Designing a minibinder against a carboxymuconolactone decarboxylase-like protein

The target was a carboxymuconolactone decarboxylase-like domain-containing protein from Candidatus Midichloriaceae, possibly a single domain of it: MSIQSILNQLPQYAYDIDKSIREIFFQDLQTLEKYQIFGIVLTAGYALKHECLLNYIRPEAKRYLDNNEANACKIAASTISMTSMYHNFKHQINDEKIKQLPSMLSLSNLKSHNIDQKDFSMYCLVSAIINGCKYCMDVHISKLRKHNCSSEIIRDIARIVSVIKAAGDVLEIERMRNYDFVVREESF

The starting design was a 65-residue minibinder: VPDDSGLSIEEQLEIARGKILRQAKWAKANGIPPDYDLAKLFDEDDLARMAALGLDPNNPAAYAV

The site on the target comprised Y35, K62, R63, Y64, N67, N68 and E69 in helices, and L65, D66, N114, I115 and D116 in loops. The binder faced it with its first helix and several loop residues. All structures and effects on binding came from computer prediction rather than measurement. Each variant was built on, and compared with, the best design so far, called the template.

1. G6D placed an acidic side chain in the binder's N-terminal loop, where glycine had made no steady contact with the target. The variant was predicted to gain affinity. D6 formed a salt bridge with target R63, and binder D4 gained one with the same arginine. The likely benefit was negative charge gathered around a positive side chain. This variant became the template.

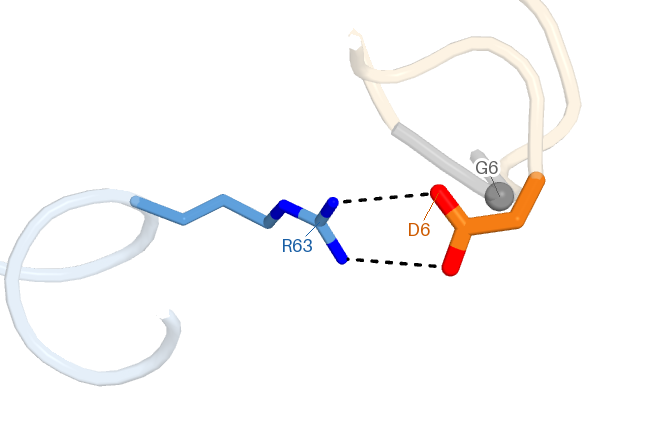
G6D beside target R63, with the old side chain in gray, the new one in orange and the target's residues in blue. The close-ups each come from a single predicted structure, whose polar contacts are dashed; the discussion ignores those that don't recur across predictions.

2. Consider A61E, in a loop near the binder's C-terminus, where alanine had no lasting contact with the target. The mutation left predicted binding about where it was. E61 found no partner either, so its charge presumably had little to act on. The template was unchanged.

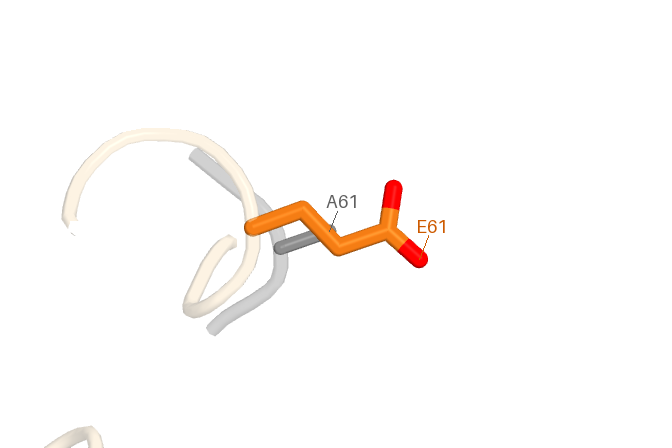
A61E, with no target residue close enough to be drawn.

3. D6S replaced the loop aspartate that paired with target R63. When the binder took on this mutation, its modelled engagement with the target was impaired. S6 only grazed R63. Serine is short and neutral, so the loss probably reflected the missing salt bridge. D6 was retained.

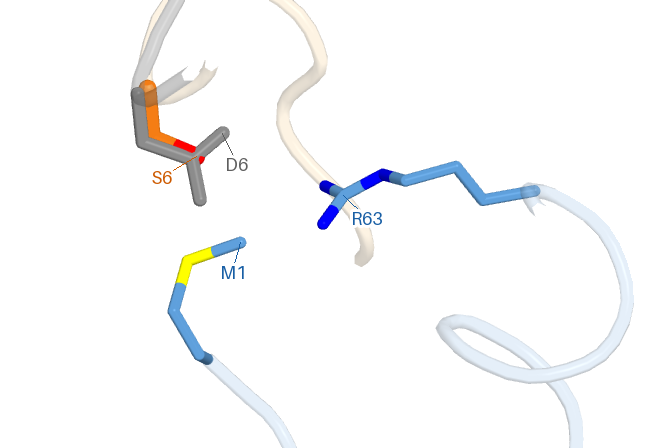
D6S with target M1 and R63.

4. K25E reversed the charge of a lysine in the binder's first helix that had just brushed target D116. Computed binding after the mutation was on par with that of the template. E25 made no steady contact, and binder I15 stopped resting against target R63. Neither lost contact appeared to have contributed much, and the mutation was not carried forward.

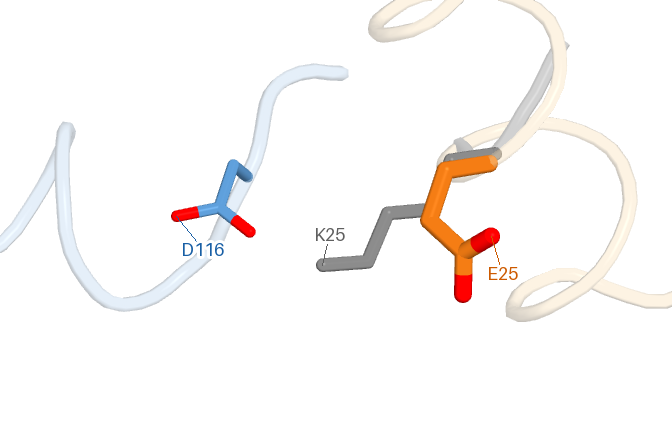
K25E with target D116.

5. K19Y changed a first-helix lysine that hydrogen-bonded to the backbone of target K62, R63 and L65 and lay against Y64, L65 and D66. The variant was predicted to lose a great deal of affinity. It could not be placed on the target with confidence, so its contacts were unknown. Backbone carbonyls at the end of a helix, here around target Y64, favor a positive hydrogen-bond donor. Lysine supplies one on a slender, flexible stalk, which a bulky neutral ring probably could not imitate. K19 stayed.

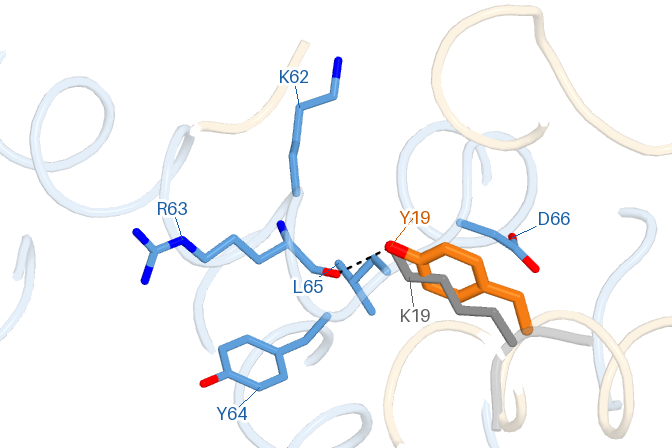
K19Y with target K62, R63, Y64, L65 and D66.

6. Consider D3Y, in the binder's N-terminal loop, where D3 had hydrogen-bonded to target R63 through its own backbone. The mutation worsened predicted binding. Y3 had no steady contact, and binder I15 again came away from R63, although K25E had tolerated that loss. A backbone bond needs no particular side chain, so tyrosine may have acted by shifting the loop or by removing negative charge near R63. The template kept D3.

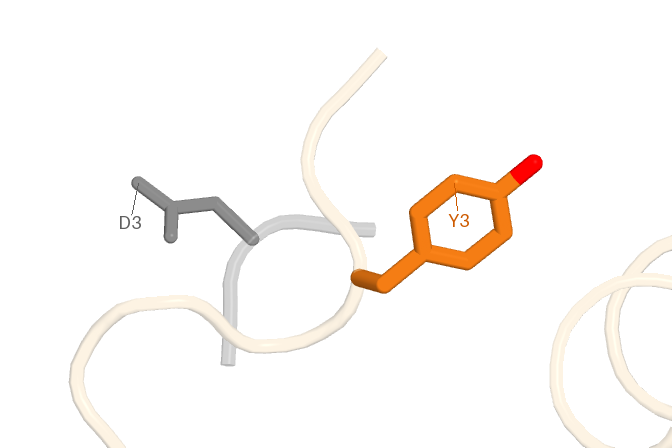
D3Y, with no target residue near enough to be shown.

7. R22E altered a first-helix arginine that leaned on target Y35, hydrogen-bonded to the backbone of Y64 and formed a salt bridge with E69. With this mutation, the binder's modelled engagement was severely impaired. No reliable bound arrangement emerged. Glutamate cannot donate a hydrogen bond to a carbonyl, and it would likely have been repelled by target E69. The mutation was discarded.

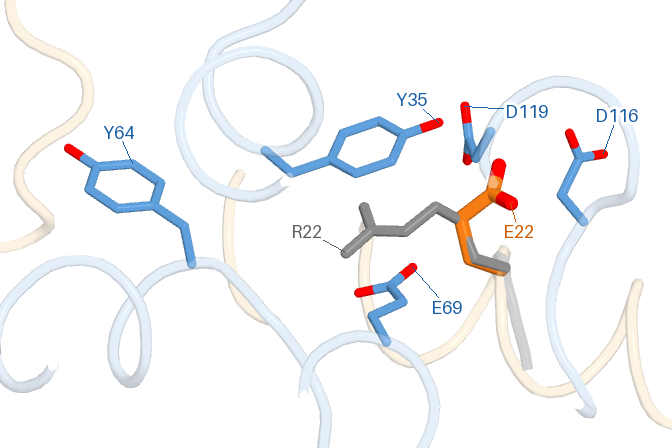
R22E laid onto the template's pose, with target Y35, Y64, E69, D116 and D119.

8. R22Y put an aromatic ring in place of the same arginine, the partner of target Y35, Y64 and E69. Computed binding was far worse than that of the template, and the binder's position was again uncertain. Tyrosine could in principle have stacked against Y35, and it carried no charge to repel E69. Repulsion alone therefore seemed insufficient to explain this position, and the loss of arginine's own interactions was the likelier common cause. R22 remained.

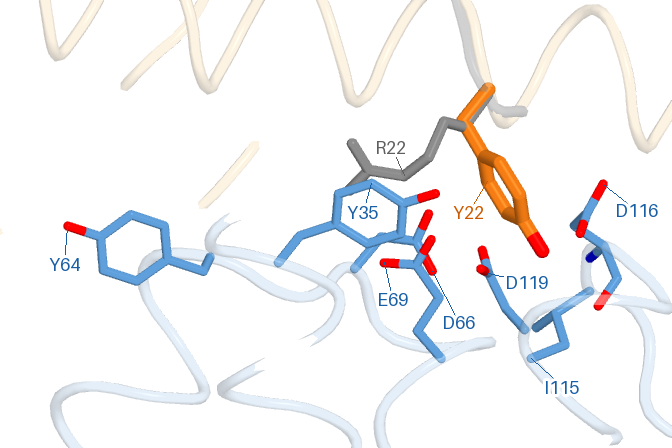
R22Y laid onto the template's pose, with target Y35, Y64, D66, E69, I115, D116 and D119.

9. D6N exchanged the binder's aspartate, salt-bridged to target R63, for a neutral amide of nearly the same shape. The variant was predicted to lose affinity. N6 still hydrogen-bonded to R63, but the ion pair was gone. Glycine, serine and asparagine had all fared worse than aspartate here, which pointed to charge as the useful property. The template stood.

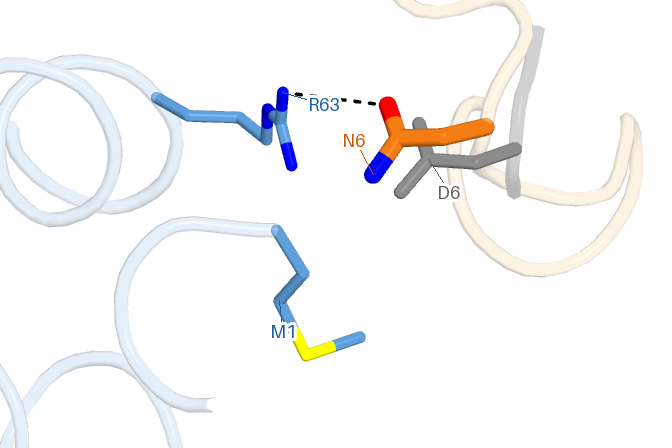
D6N with target M1 and R63.

10. Consider D4N, the same substitution nearby in the binder's loop, where D4 lay against target R63 and formed a salt bridge with it. The mutation made little difference to predicted binding. N4 stayed against R63 and hydrogen-bonded to it. Perhaps charge at position 4 was dispensable while D6 remained, although the contacts did not explain why the positions differed. D4 was kept.

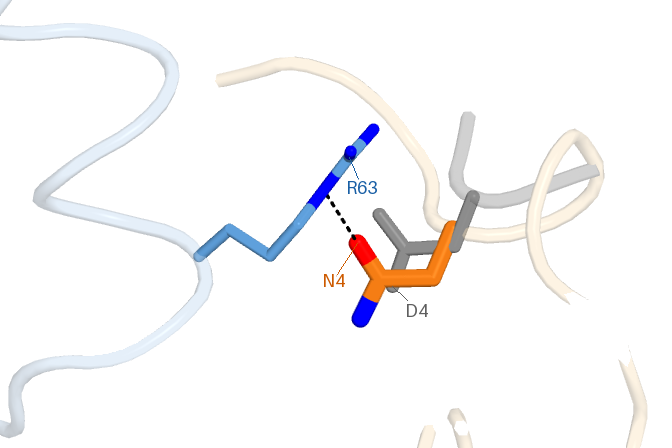
D4N with target R63.

11. R22Q offered a neutral polar side chain where the binder's arginine had engaged target Y35, E69 and the Y64 backbone. When the binder took it on, modelled engagement fell sharply, and no dependable placement was found. Glutamine can donate hydrogen bonds, but it is shorter than arginine and cannot form a salt bridge. Together with R22E and R22Y, this suggested a need for positive charge at the end of a long side chain. The template retained R22.

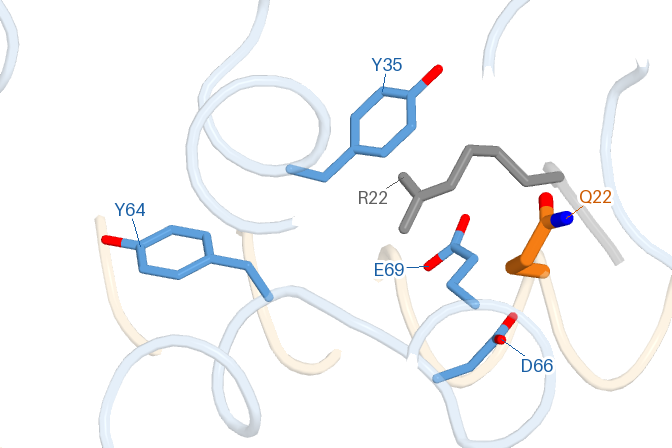
R22Q with target Y35, Y64, D66 and E69.

12. L41F enlarged a binder loop residue that had no consistent contact with the target. Computed binding afterwards was comparable to that of the template. F41 reached target N68 only glancingly, probably burying too little surface to matter. The mutation was not adopted.

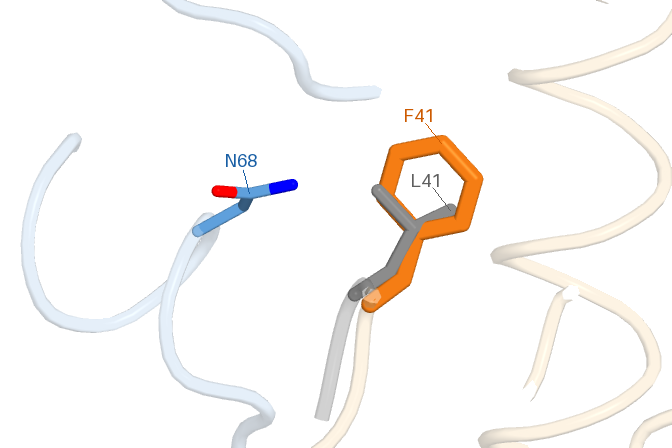
L41F with target N68.

13. K19R kept the positive charge of the binder lysine that bonded to the backbone of target K62, R63 and L65 and nestled against Y64, L65 and D66. The variant was predicted to lose much of its affinity. R19 kept only the L65 backbone bond and the packing against D66. Elsewhere, binder I15 lost touch with target R63, and binder D43 with target N67. Charge alone was apparently not enough, and the broad, flat guanidinium group may have fitted poorly where lysine's compact amine had sat. K19 was retained.

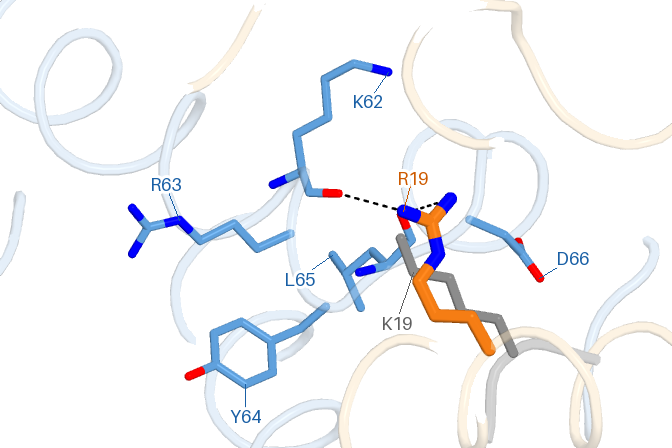
K19R with target K62, R63, Y64, L65 and D66.

14. Consider F42V, which shrank a binder loop residue that lightly touched target D66 and N67. The mutation weakened predicted binding. V42 made no steady contact. Such faint contacts did not readily explain the loss, and the ring may also have supported the binder's own structure. F42 stayed.

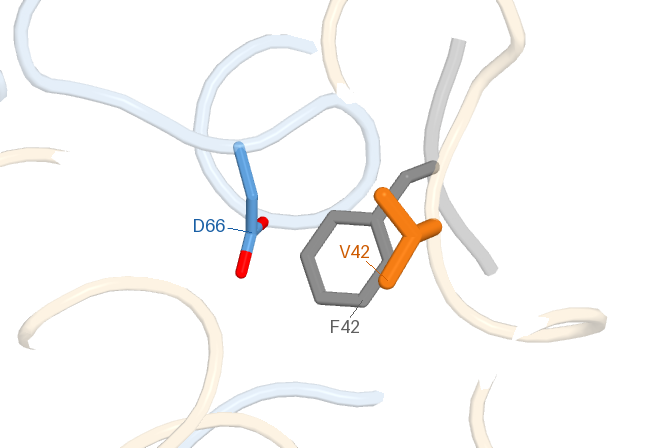
F42V with target D66.

15. W26I replaced a first-helix tryptophan that hydrogen-bonded to the backbone of target N114 and rested on N114 and I115. With isoleucine in its place, modelled engagement was preserved. I26 lost the hydrogen bond but lay against N114, I115 and D116. Nonpolar contact with this target loop thus seemed to suffice, without a ring or a donor. The template kept W26.

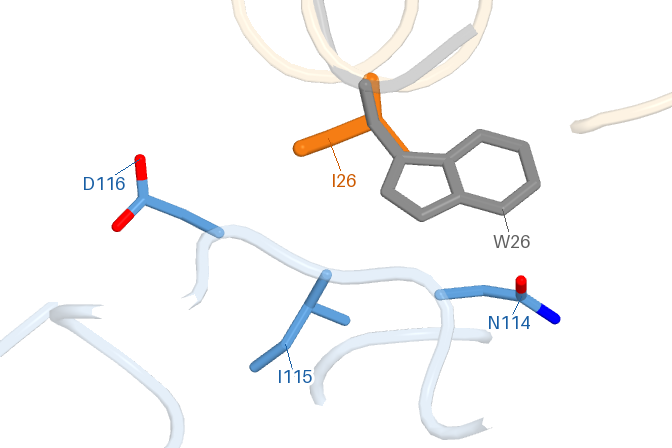
W26I with target N114, I115 and D116.

16. Q23R changed a first-helix glutamine that lay against target D66 and hydrogen-bonded to it. Computed binding after the mutation was far better than that of the template. R23 formed a salt bridge with D66, rested against N68 and hydrogen-bonded to the backbone of N114. The gain probably came from pairing with the acid while also reaching a separate segment of the target, which suited arginine's length and multiple donors. This variant became the template.

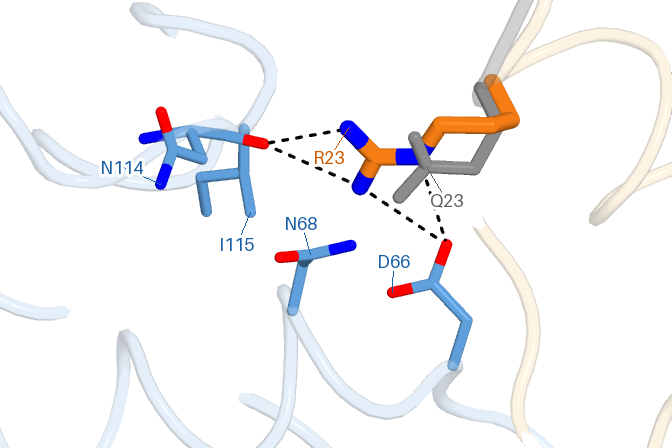
Q23R with target D66, N68, N114 and I115.

17. K19R was then made on the template containing R23, where K19 bonded to the backbone of target R63 and L65 and lay against Y64, L65 and D66. The variant was predicted to lose affinity by a wide margin. R19 bonded to the backbone of K62, R63 and L65 and still touched D66, but no longer packed against Y64 or L65. That packing was lost in both K19R variants while their hydrogen bonds differed, so lysine's close fit was the likelier explanation. The template was unchanged.

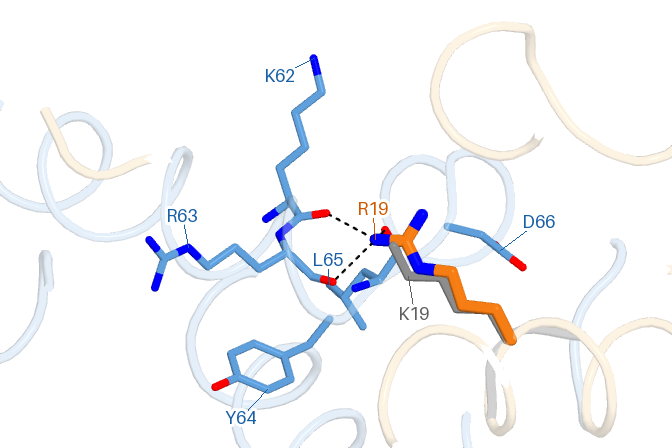
K19R on the template containing R23, with target K62, R63, Y64, L65 and D66.

The best design overall carried G6D and Q23R. It had a confidently modelled interface and was predicted to bind far better than the starting design.

Its sequence was: VPDDSDLSIEEQLEIARGKILRRAKWAKANGIPPDYDLAKLFDEDDLARMAALGLDPNNPAAYAV

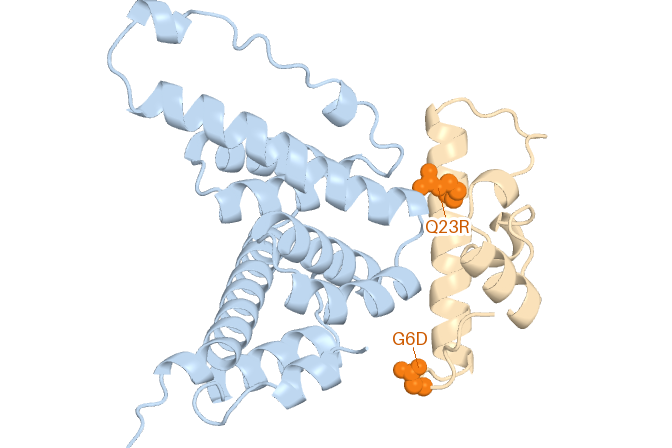
The whole final complex, with the target in pale blue, the binder in pale orange and the side chains that differ from the start as orange spheres.

For this target, the predictions favored a binder helix carrying three positive side chains, each with its own job. Position 19 called for lysine, fitted against target Y64, L65 and D66 and bonded to the nearby backbone. Position 22 called for arginine, engaging target Y35, E69 and the Y64 backbone. Position 23 did better with arginine than with glutamine, linking target D66 to the N114 loop. Beside them, either tryptophan or isoleucine at position 26 covered target N114 and I115.

In the binder's N-terminal loop, the predictions favored negative charge facing target R63, with aspartate preferred at position 6 and asparagine tolerated at position 4. The mutations tried at peripheral positions 25, 41 and 61 offered no computed benefit. The changes to avoid, by the same predictions, were neutral residues at position 6, tyrosine at 3 and valine at 42, and above all the replacement of R22 or K19, even the seemingly conservative exchange of that lysine for arginine.